Designing a minibinder against a bacterial protein-tyrosine-phosphatase

The target is a bacterial protein-tyrosine-phosphatase: MVGTPDSSNIYKVLFVCLGNICRSPAAEGAFVDLLEKKGFSSLFEVDSCGTSRYHIGELADPRTRQTARKKGIELTHKARQFKRSDFEYYDFILAMDRSNHKDLGALASNEEERKKIHLFRKFQKGQGKDSEVPDPYYGTLKDFEEVHQIVSEASEGFLDYVLSKNGVKNA

The starting binder is: DENSPEYQRLARRFARDLVKYQGFESEEEVLELLDEFSMHSLLKYMYDIYQHLGLLSGVEEEIRRFLAQ

The two are predicted to dock like this:
């Protein structure tokens, strides 16, 4: 059972922020990189999107791409908007802040969809359930570096959560 | 129009300003990152960043002229 993944065991993860050019592409890149380094890539399908259509088709912000590049991560994702069918497709919909969470909640049709929405930073060690990934857009490269650190640490906690929940660790 | 000398000078000015005000290490690394943007997307980004920095008045008319095309 453990040796061969199948489609029923693939965890589908969607990172969501406002514009899909700063925080959610950074989170996507950090999580994909973690999966590759830990050997879990075949268990996950990962994407990101935004609650706004303003940046559709755009690459991530140059500051986001530079901070990822310094860590060996190349971001090629182009912004897209969240769509209703994402609720059906994804197992985890990870909002960057409470505003993103509220916007996604307003689009959910029932409690099952609503339960898929989590604040991402709650998975960072030492953070509470209401912790947010700050929006770095009007900051400097230093603020983008802070975001990268946050999403990297939250990615580690999120991976541990998923694997533990499914009996992979400490059964 | 993305090949115009005027647009290229504006993009290089923006790259220097990102080094100065955003903490990038070199103009060259910024230009490489910016090269993947469409002209329209880069002009919108310039507008937003210059407005935030309080430097928009020096370039606003030129940015708007390119966006109007």
């Amino acid at each position: 059972m453990v040796g061969t993944p199948d489609s029923s065991n693939i965890y589908k993860v969607l990172f969501v922020c406002l514009g899909n050019i700063c925080r959610s592409p950074a989170a996507e890149g950090a999580f994909v990189d973690l999966l590759e380094k830990k050997g879990f890539s075949s268990l996950f399908e990962v994407d990101s999107c935004g609650t706004s259509r303003y940046h559709i088709g755009e690459l991530a912000d140059p500051r986001t791409r530079q901070t990822a590049r310094k860590k060996g991560i190349e971001l090629t994702h182009k912004a897209r908007q969240f769509k209703r069918s994402d609720f059906e497709y994804y197992d985890f919909i990870l909002a960057m802040d409470r505003s993103n969470h509220k916007d996604l909640g307003a689009l959910a049709s029932n409690e099952e969809e609503r339960k898929k929405i989590h604040l991402f930073r709650k998975f960072q060690k030492g953070q509470g359930k209401d912790s947010e990934v700050p929006d770095p857009y009007y900051g400097t490269l230093k603020d983008f570096e802070e975001v990268h650190q946050i999403v990297s640490e939250a990615s580690e906690g999120f991976l541990d959560y998923v694997l533990s929940k499914n009996g992979v660790k400490n059964a | 129009d993305e090949n115009s000398p005027e647009y290229q000078r504006l993009a290089r000015r923006f790259a220097r300003d990102l080094v100065k005000y955003q903490g990038f290490e070199s103009e060259e690394e910024v230009l490489e990152l910016l090269d993947e943007f469409s002209m329209h997307s880069l002009l919108k980004y310039m507008y937003d960043i210059y407005q935030h920095l309080g430097l928009l008045s020096g370039v606003e008319e030129e940015i708007r002229r390119f966006l109007a095309q």

All structures and binding outcomes here are computer predictions, not measurements.

Q: The starting binder is our template, the best design so far. What happens with Y to N at position 21 and Y to E at position 45? Y21, in helix 1, only grazes target T140. Y45, in helix 3, hydrogen-bonds to target D61 and R63 and lies against D61 and P62.

A: The mutant ranks far lower and cannot be placed reliably on the target. Trading a ring for a negative charge near target D61 is a plausible cause, though the two substitutions are not separated.

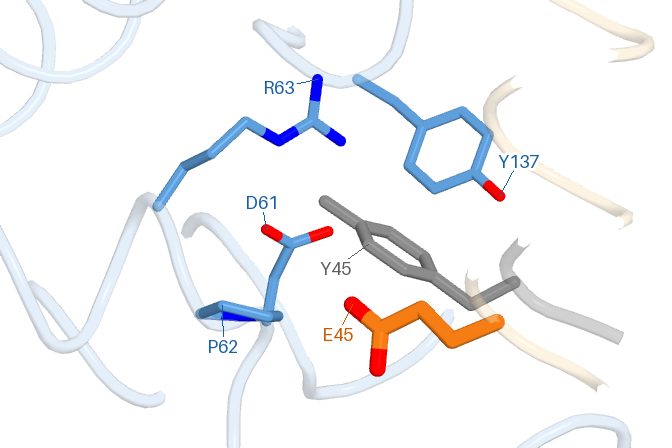
Y to E at position 45, with the old side chain gray, the new one orange, and target D61, P62, R63 and Y137 blue. Dashes in these pictures mark polar contacts in a single prediction; the text goes by what most predictions agree on, which may be fewer bonds.

Q: What about two loop substitutions, F to M at position 24 and F to Y at position 37? F24 rests on target R63, Q66 and L141, and F37 on target P62.

A: The modelled interaction gets stronger, and this becomes the template. The binder shifts, leaving M24 without a steady partner, while Y37 touches target D61 and P62 and hydrogen-bonds to D61 and R63. The added hydroxyl may suit this charged patch, but either substitution could be responsible.

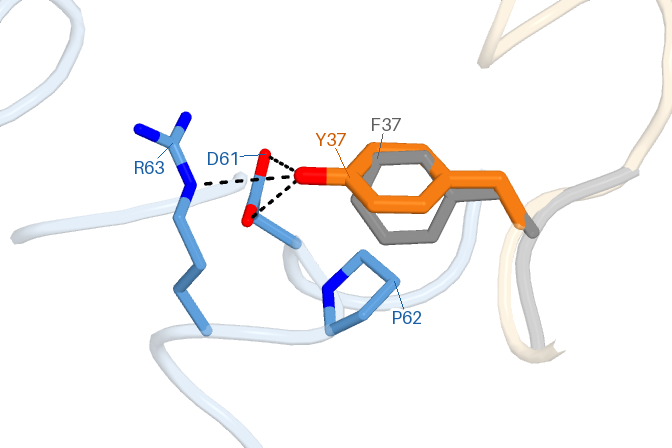
F to Y at position 37 near target D61, P62 and R63, with the old binder overlaid on the new pose.

Q: Binder K44, in helix 3, forms a salt bridge with target E58, touches target Y54 and hydrogen-bonds to its backbone. What does K to R at position 44 do?

A: The ranking hardly moves, so the template stays. R44 keeps the salt bridge and loses target Y54, suggesting that those Y54 contacts add little.

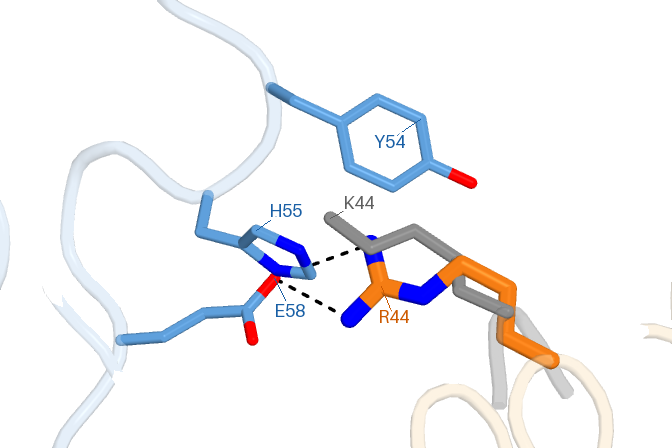
K to R at position 44, with target Y54, H55 and E58.

Q: Binder L33, in helix 2, sits against target P62 and R63. How does L to A at position 33 fare?

A: By the model, this mutant is far less likely to bind. A33 still touches target P62, and its backbone hydrogen-bonds to target R65, but the binder shifts. Alanine probably fills too little of the space that leucine occupies.

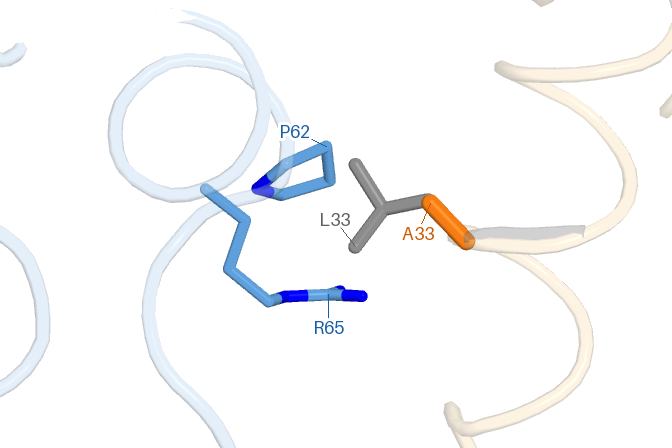
L to A at position 33 near target P62 and R65, with the old binder overlaid on the new pose.

Q: What follows from Q to R at position 22 with E to S at position 36? Q22, in helix 1, hydrogen-bonds to the backbone of target Y138. E36, in helix 2, touches target P62, forms salt bridges with target R65 and R69, and hydrogen-bonds to R65 through its own backbone.

A: The modelled interaction gets weaker. R22 keeps its hydrogen bond, while S36 retains only the contact with target P62. Either the lost bonds or the added arginine could be the cause.

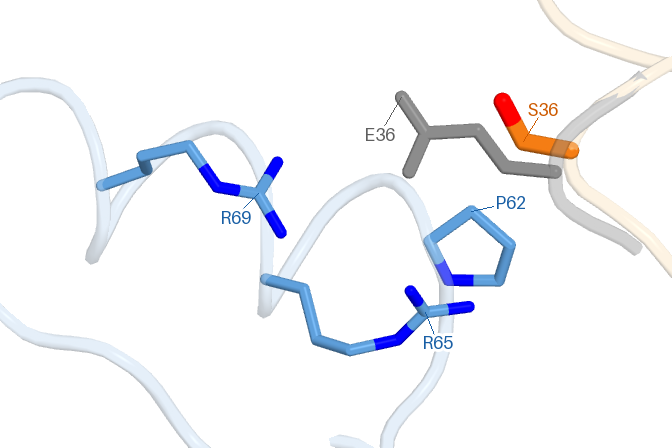
E to S at position 36, with target P62, R65 and R69.

Q: Binder I49, in helix 3, leans on target Y138. What comes of I to V at position 49?

A: Predicted binding is about the same, and I49 stays. Valine, one carbon smaller, only brushes target Y138, so this contact seems to carry little weight.

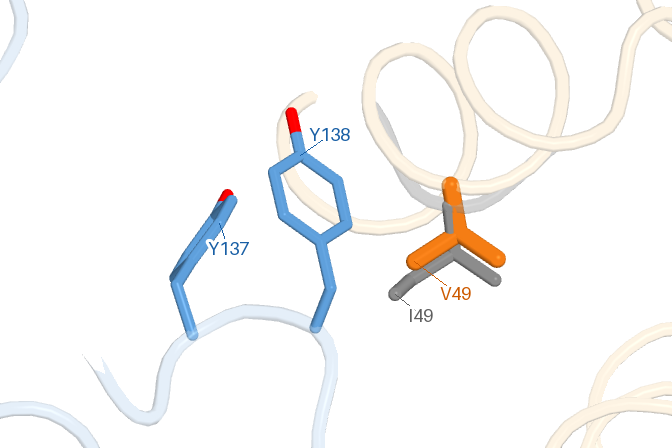
I to V at position 49, with target Y137 and Y138.

Q: Suppose Q to R at position 22 comes with E to D at position 36? In the template, Q22 bonds to the backbone of target Y138, and E36 engages target P62, R65 and R69.

A: This pair ranks lower than the template. R22 holds its bond, but D36 only touches target P62. Aspartate keeps the charge yet appears too short for the salt bridges. The cost still cannot be assigned to one substitution.

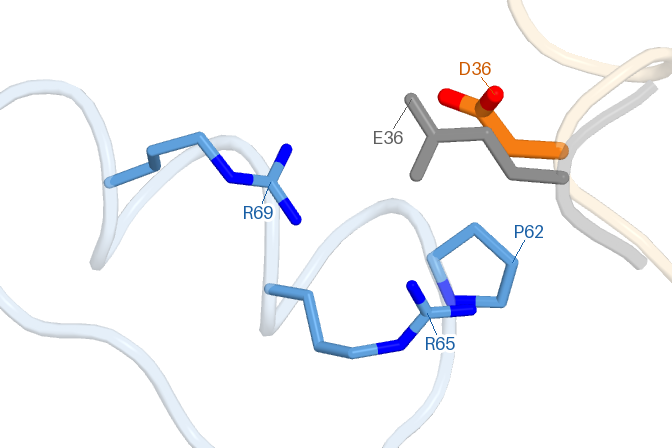
E to D at position 36, with target P62, R65 and R69.

Q: And E to A at position 36 alone, replacing the glutamate that meets target P62, R65 and R69?

A: The mutant ranks about level, and the template keeps E36. A36 loses both salt bridges but still touches target P62 and bonds to R65 through its backbone. The bridges therefore look dispensable, which casts suspicion on binder R22 in the two earlier pairs.

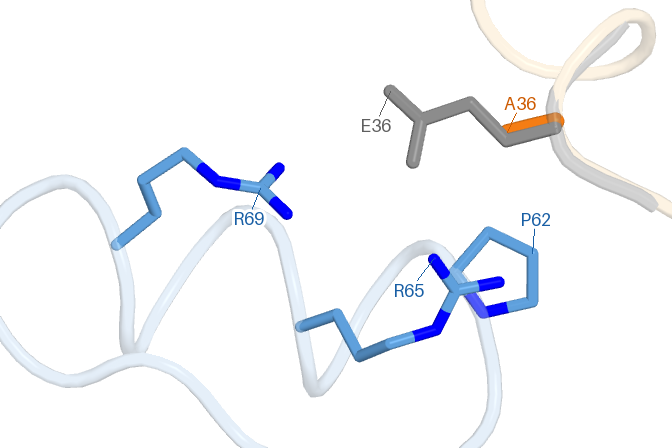
E to A at position 36, with target P62, R65 and R69.

Q: Binder Y45 now hydrogen-bonds to target R63 and lies against R63 and Y137. What is the effect of Y to F at position 45?

A: The model finds this mutant more likely to bind, making it the new template. In a shifted pose, F45 settles against target I21, D61 and P62, while binder Q22 bonds to target R63 and the backbone of L141. Without its hydroxyl, the ring may fit better against this partly nonpolar surface.

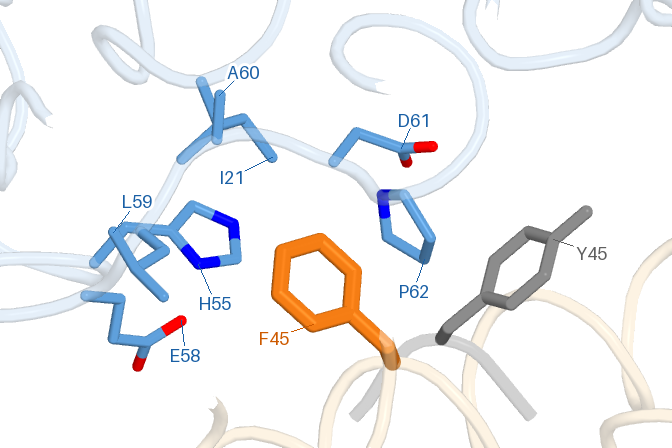
Y to F at position 45, with target I21, H55 and E58 through P62.

Q: Binder S41, in helix 3, touches target E58. Where does S to G at position 41 rank?

A: About where the template does, so S41 remains. Glycine scarcely reaches target E58, suggesting that the serine contact is a minor one.

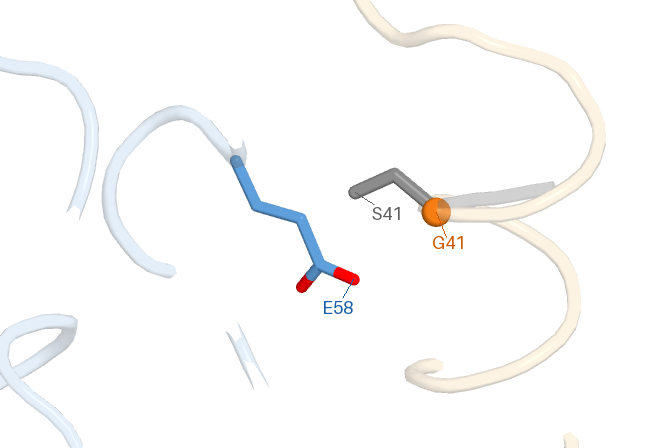
S to G at position 41, with target E58.

Q: What of L to M at position 34, in helix 2, together with F to M at position 45? L34 contacts target P62, and F45 contacts target I21, D61 and P62.

A: The modelled interaction gets much weaker. M34 has no lasting contact, and M45 keeps only target P62. Flexible methionines may cover this patch less well than a branched chain and a flat ring, though their separate effects are unknown.

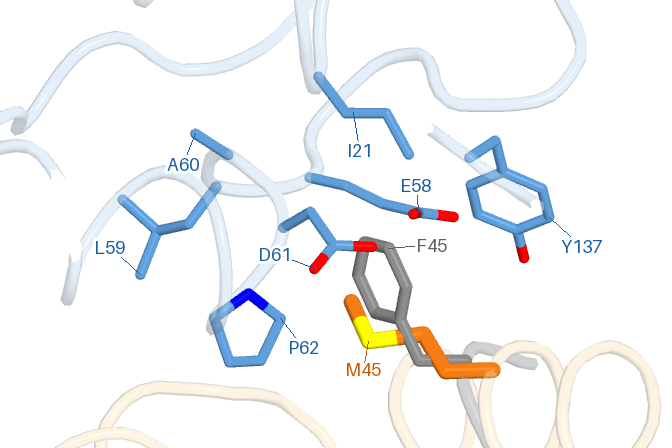
F to M at position 45, with target I21, E58 through P62, and Y137.

Q: Binder L33 now lies along target R65, Q66 and R69. What happens with L to W at position 33?

A: The mutant falls far down the ranking. W33 touches the same three residues, and binder Y37 no longer rests against target R65. The contacts hardly explain so large a drop, though the bulky ring may fit poorly where leucine fits well.

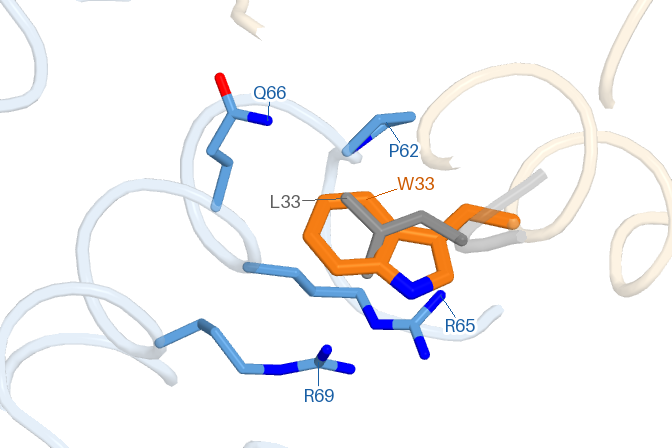
L to W at position 33, with target P62, R65, Q66 and R69.

Q: Binder S26 sits in a loop and makes no consistent contact with the target. What does S to G at position 26 do?

A: It ranks higher and is carried forward as the template. G26 has no steady contact either, although binder F45 gains one with target R63 and a few others disappear. Glycine may let the loop bend more comfortably, but the contacts give no clear explanation.

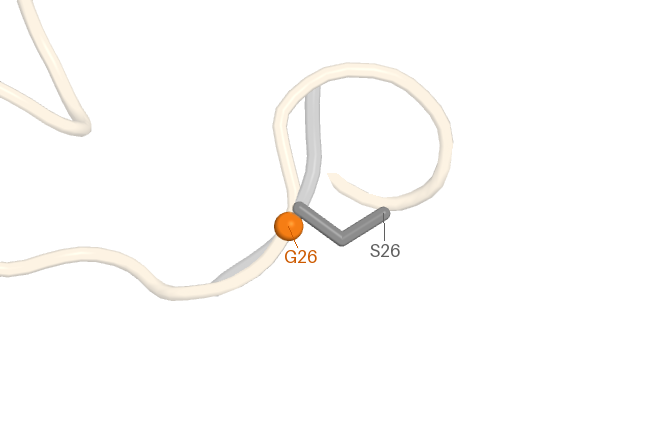
S to G at position 26, with no target residue near enough to draw.

Q: Binder K44 still pairs with target E58. How does the charge reversal K to E at position 44 turn out?

A: The modelled interaction is essentially unchanged, and K44 is kept. E44 has no stable target partner. Since lysine, arginine and glutamate all fare alike, this salt bridge probably matters little.

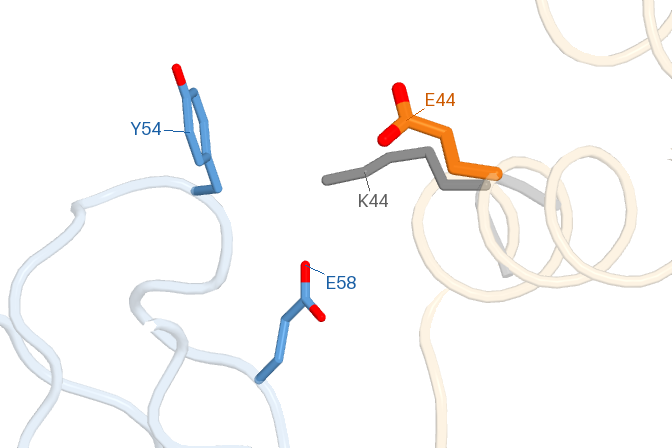
K to E at position 44, with target Y54 and E58.

Q: In this template, binder M24 nestles against target P62, R63 and Q66. What about M to R at position 24?

A: Binding becomes far less likely by the model, which finds no dependable placement for the binder. A likely reason is that arginine brings a positive charge into a close-fitting site beside target R63.

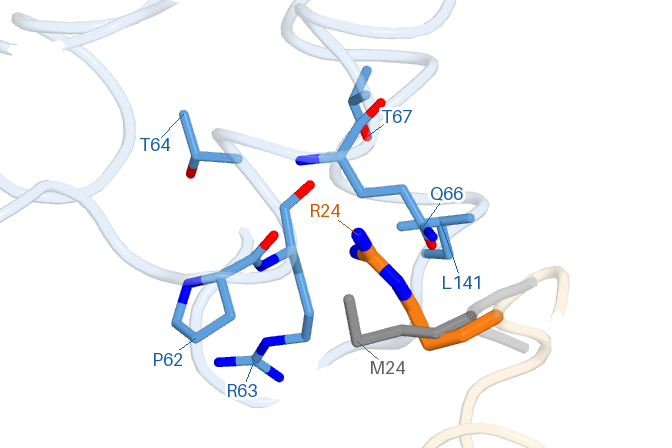
M to R at position 24, overlaid on the earlier design's pose, with target P62, R63, T64, Q66, T67 and L141.

Q: What if M to Q at position 24 accompanies F to A at position 45? M24 touches target P62, R63 and Q66, while F45 touches target D61, P62, R63 and Y137.

A: This mutant ranks far below the template. Q24 contacts target L141 instead, and A45 only skims target Y137. Both positions let go of target P62 and R63, which probably explains the drop, though neither substitution is isolated.

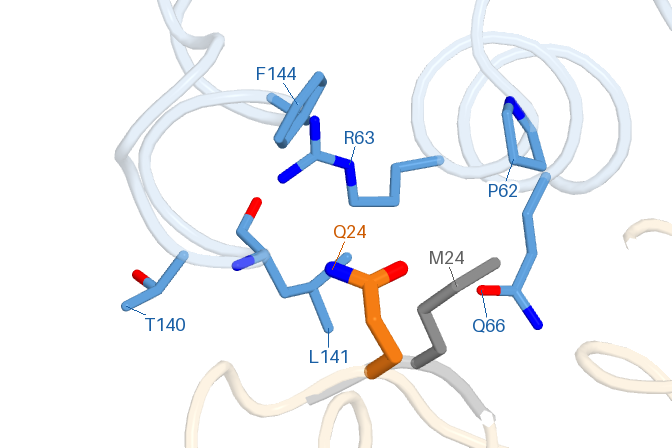
M to Q at position 24, with target P62, R63, Q66, T140, L141 and F144.

Q: Binder Q22 hydrogen-bonds to target R63, and its backbone pairs with that of target L141. What does Q to R at position 22 do alone?

A: It weakens the modelled interaction. R22 keeps the backbone pairing and bonds to the backbones of target Y138 and G139, but loses R63. All three mutants carrying R22 rank lower, perhaps because a positive charge is unwelcome near target R63. Extra hydrogen bonds need not improve a design.

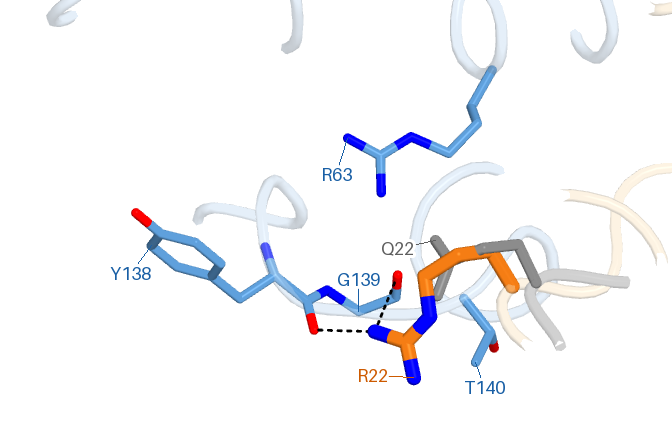
Q to R at position 22, with target R63, Y138, G139 and T140.

Q: How does M to N at position 24 fare, replacing the methionine that rests on target P62, R63 and Q66?

A: The predicted interaction is much weaker. The binder shifts, N24 only grazes target T140 and L141, and binder Q22 loses its bonds to target R63 and L141. Asparagine seems too short and polar for a site that accepts methionine or phenylalanine.

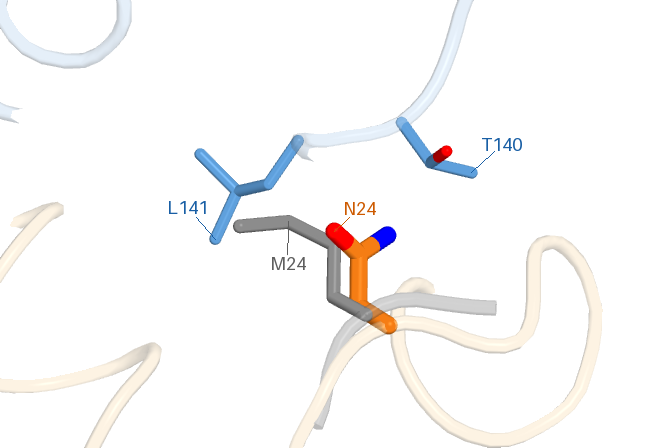
M to N at position 24 near target T140 and L141, with the old binder overlaid on the new pose.

The best design carries F to M at position 24, S to G at position 26, F to Y at position 37 and Y to F at position 45. It ranks far higher than the start, and its interface is predicted with confidence.

Its sequence is: DENSPEYQRLARRFARDLVKYQGMEGEEEVLELLDEYSMHSLLKFMYDIYQHLGLLSGVEEEIRRFLAQ

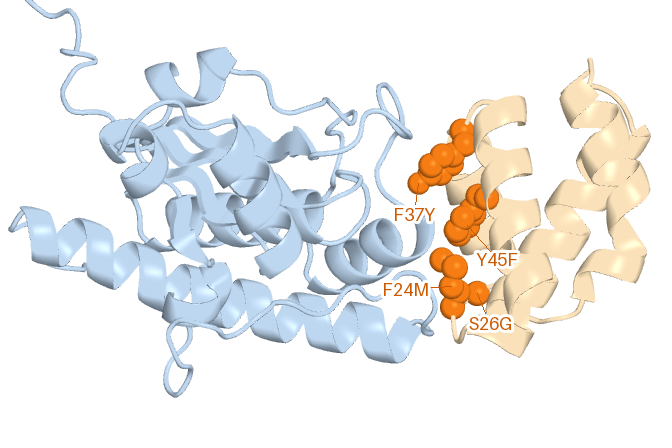
The final complex, with the target pale blue, the binder pale orange and the side chains that differ from the start as orange spheres.

The predictions favor a binder that covers the target surface from D61 to R69 with well-fitted, mostly nonpolar side chains. That means methionine at position 24, leucine at 33 and phenylalanine at 45, with binder L34 and Y37 also meeting target P62. They favor neutral glutamine at 22, beside target R63, and glycine in the loop at 26. Binder D48 and H52 contact target Y137 and Y138, but their importance is untested.

Binder positions 36, 41, 44 and 49 tolerate the single substitutions tried, even where a salt bridge is lost. By the model, the things to avoid are arginine at 22, charged or polar residues at 24, a much smaller or larger residue at 33 and probably loss of the ring at 45, though that is seen only in double mutants.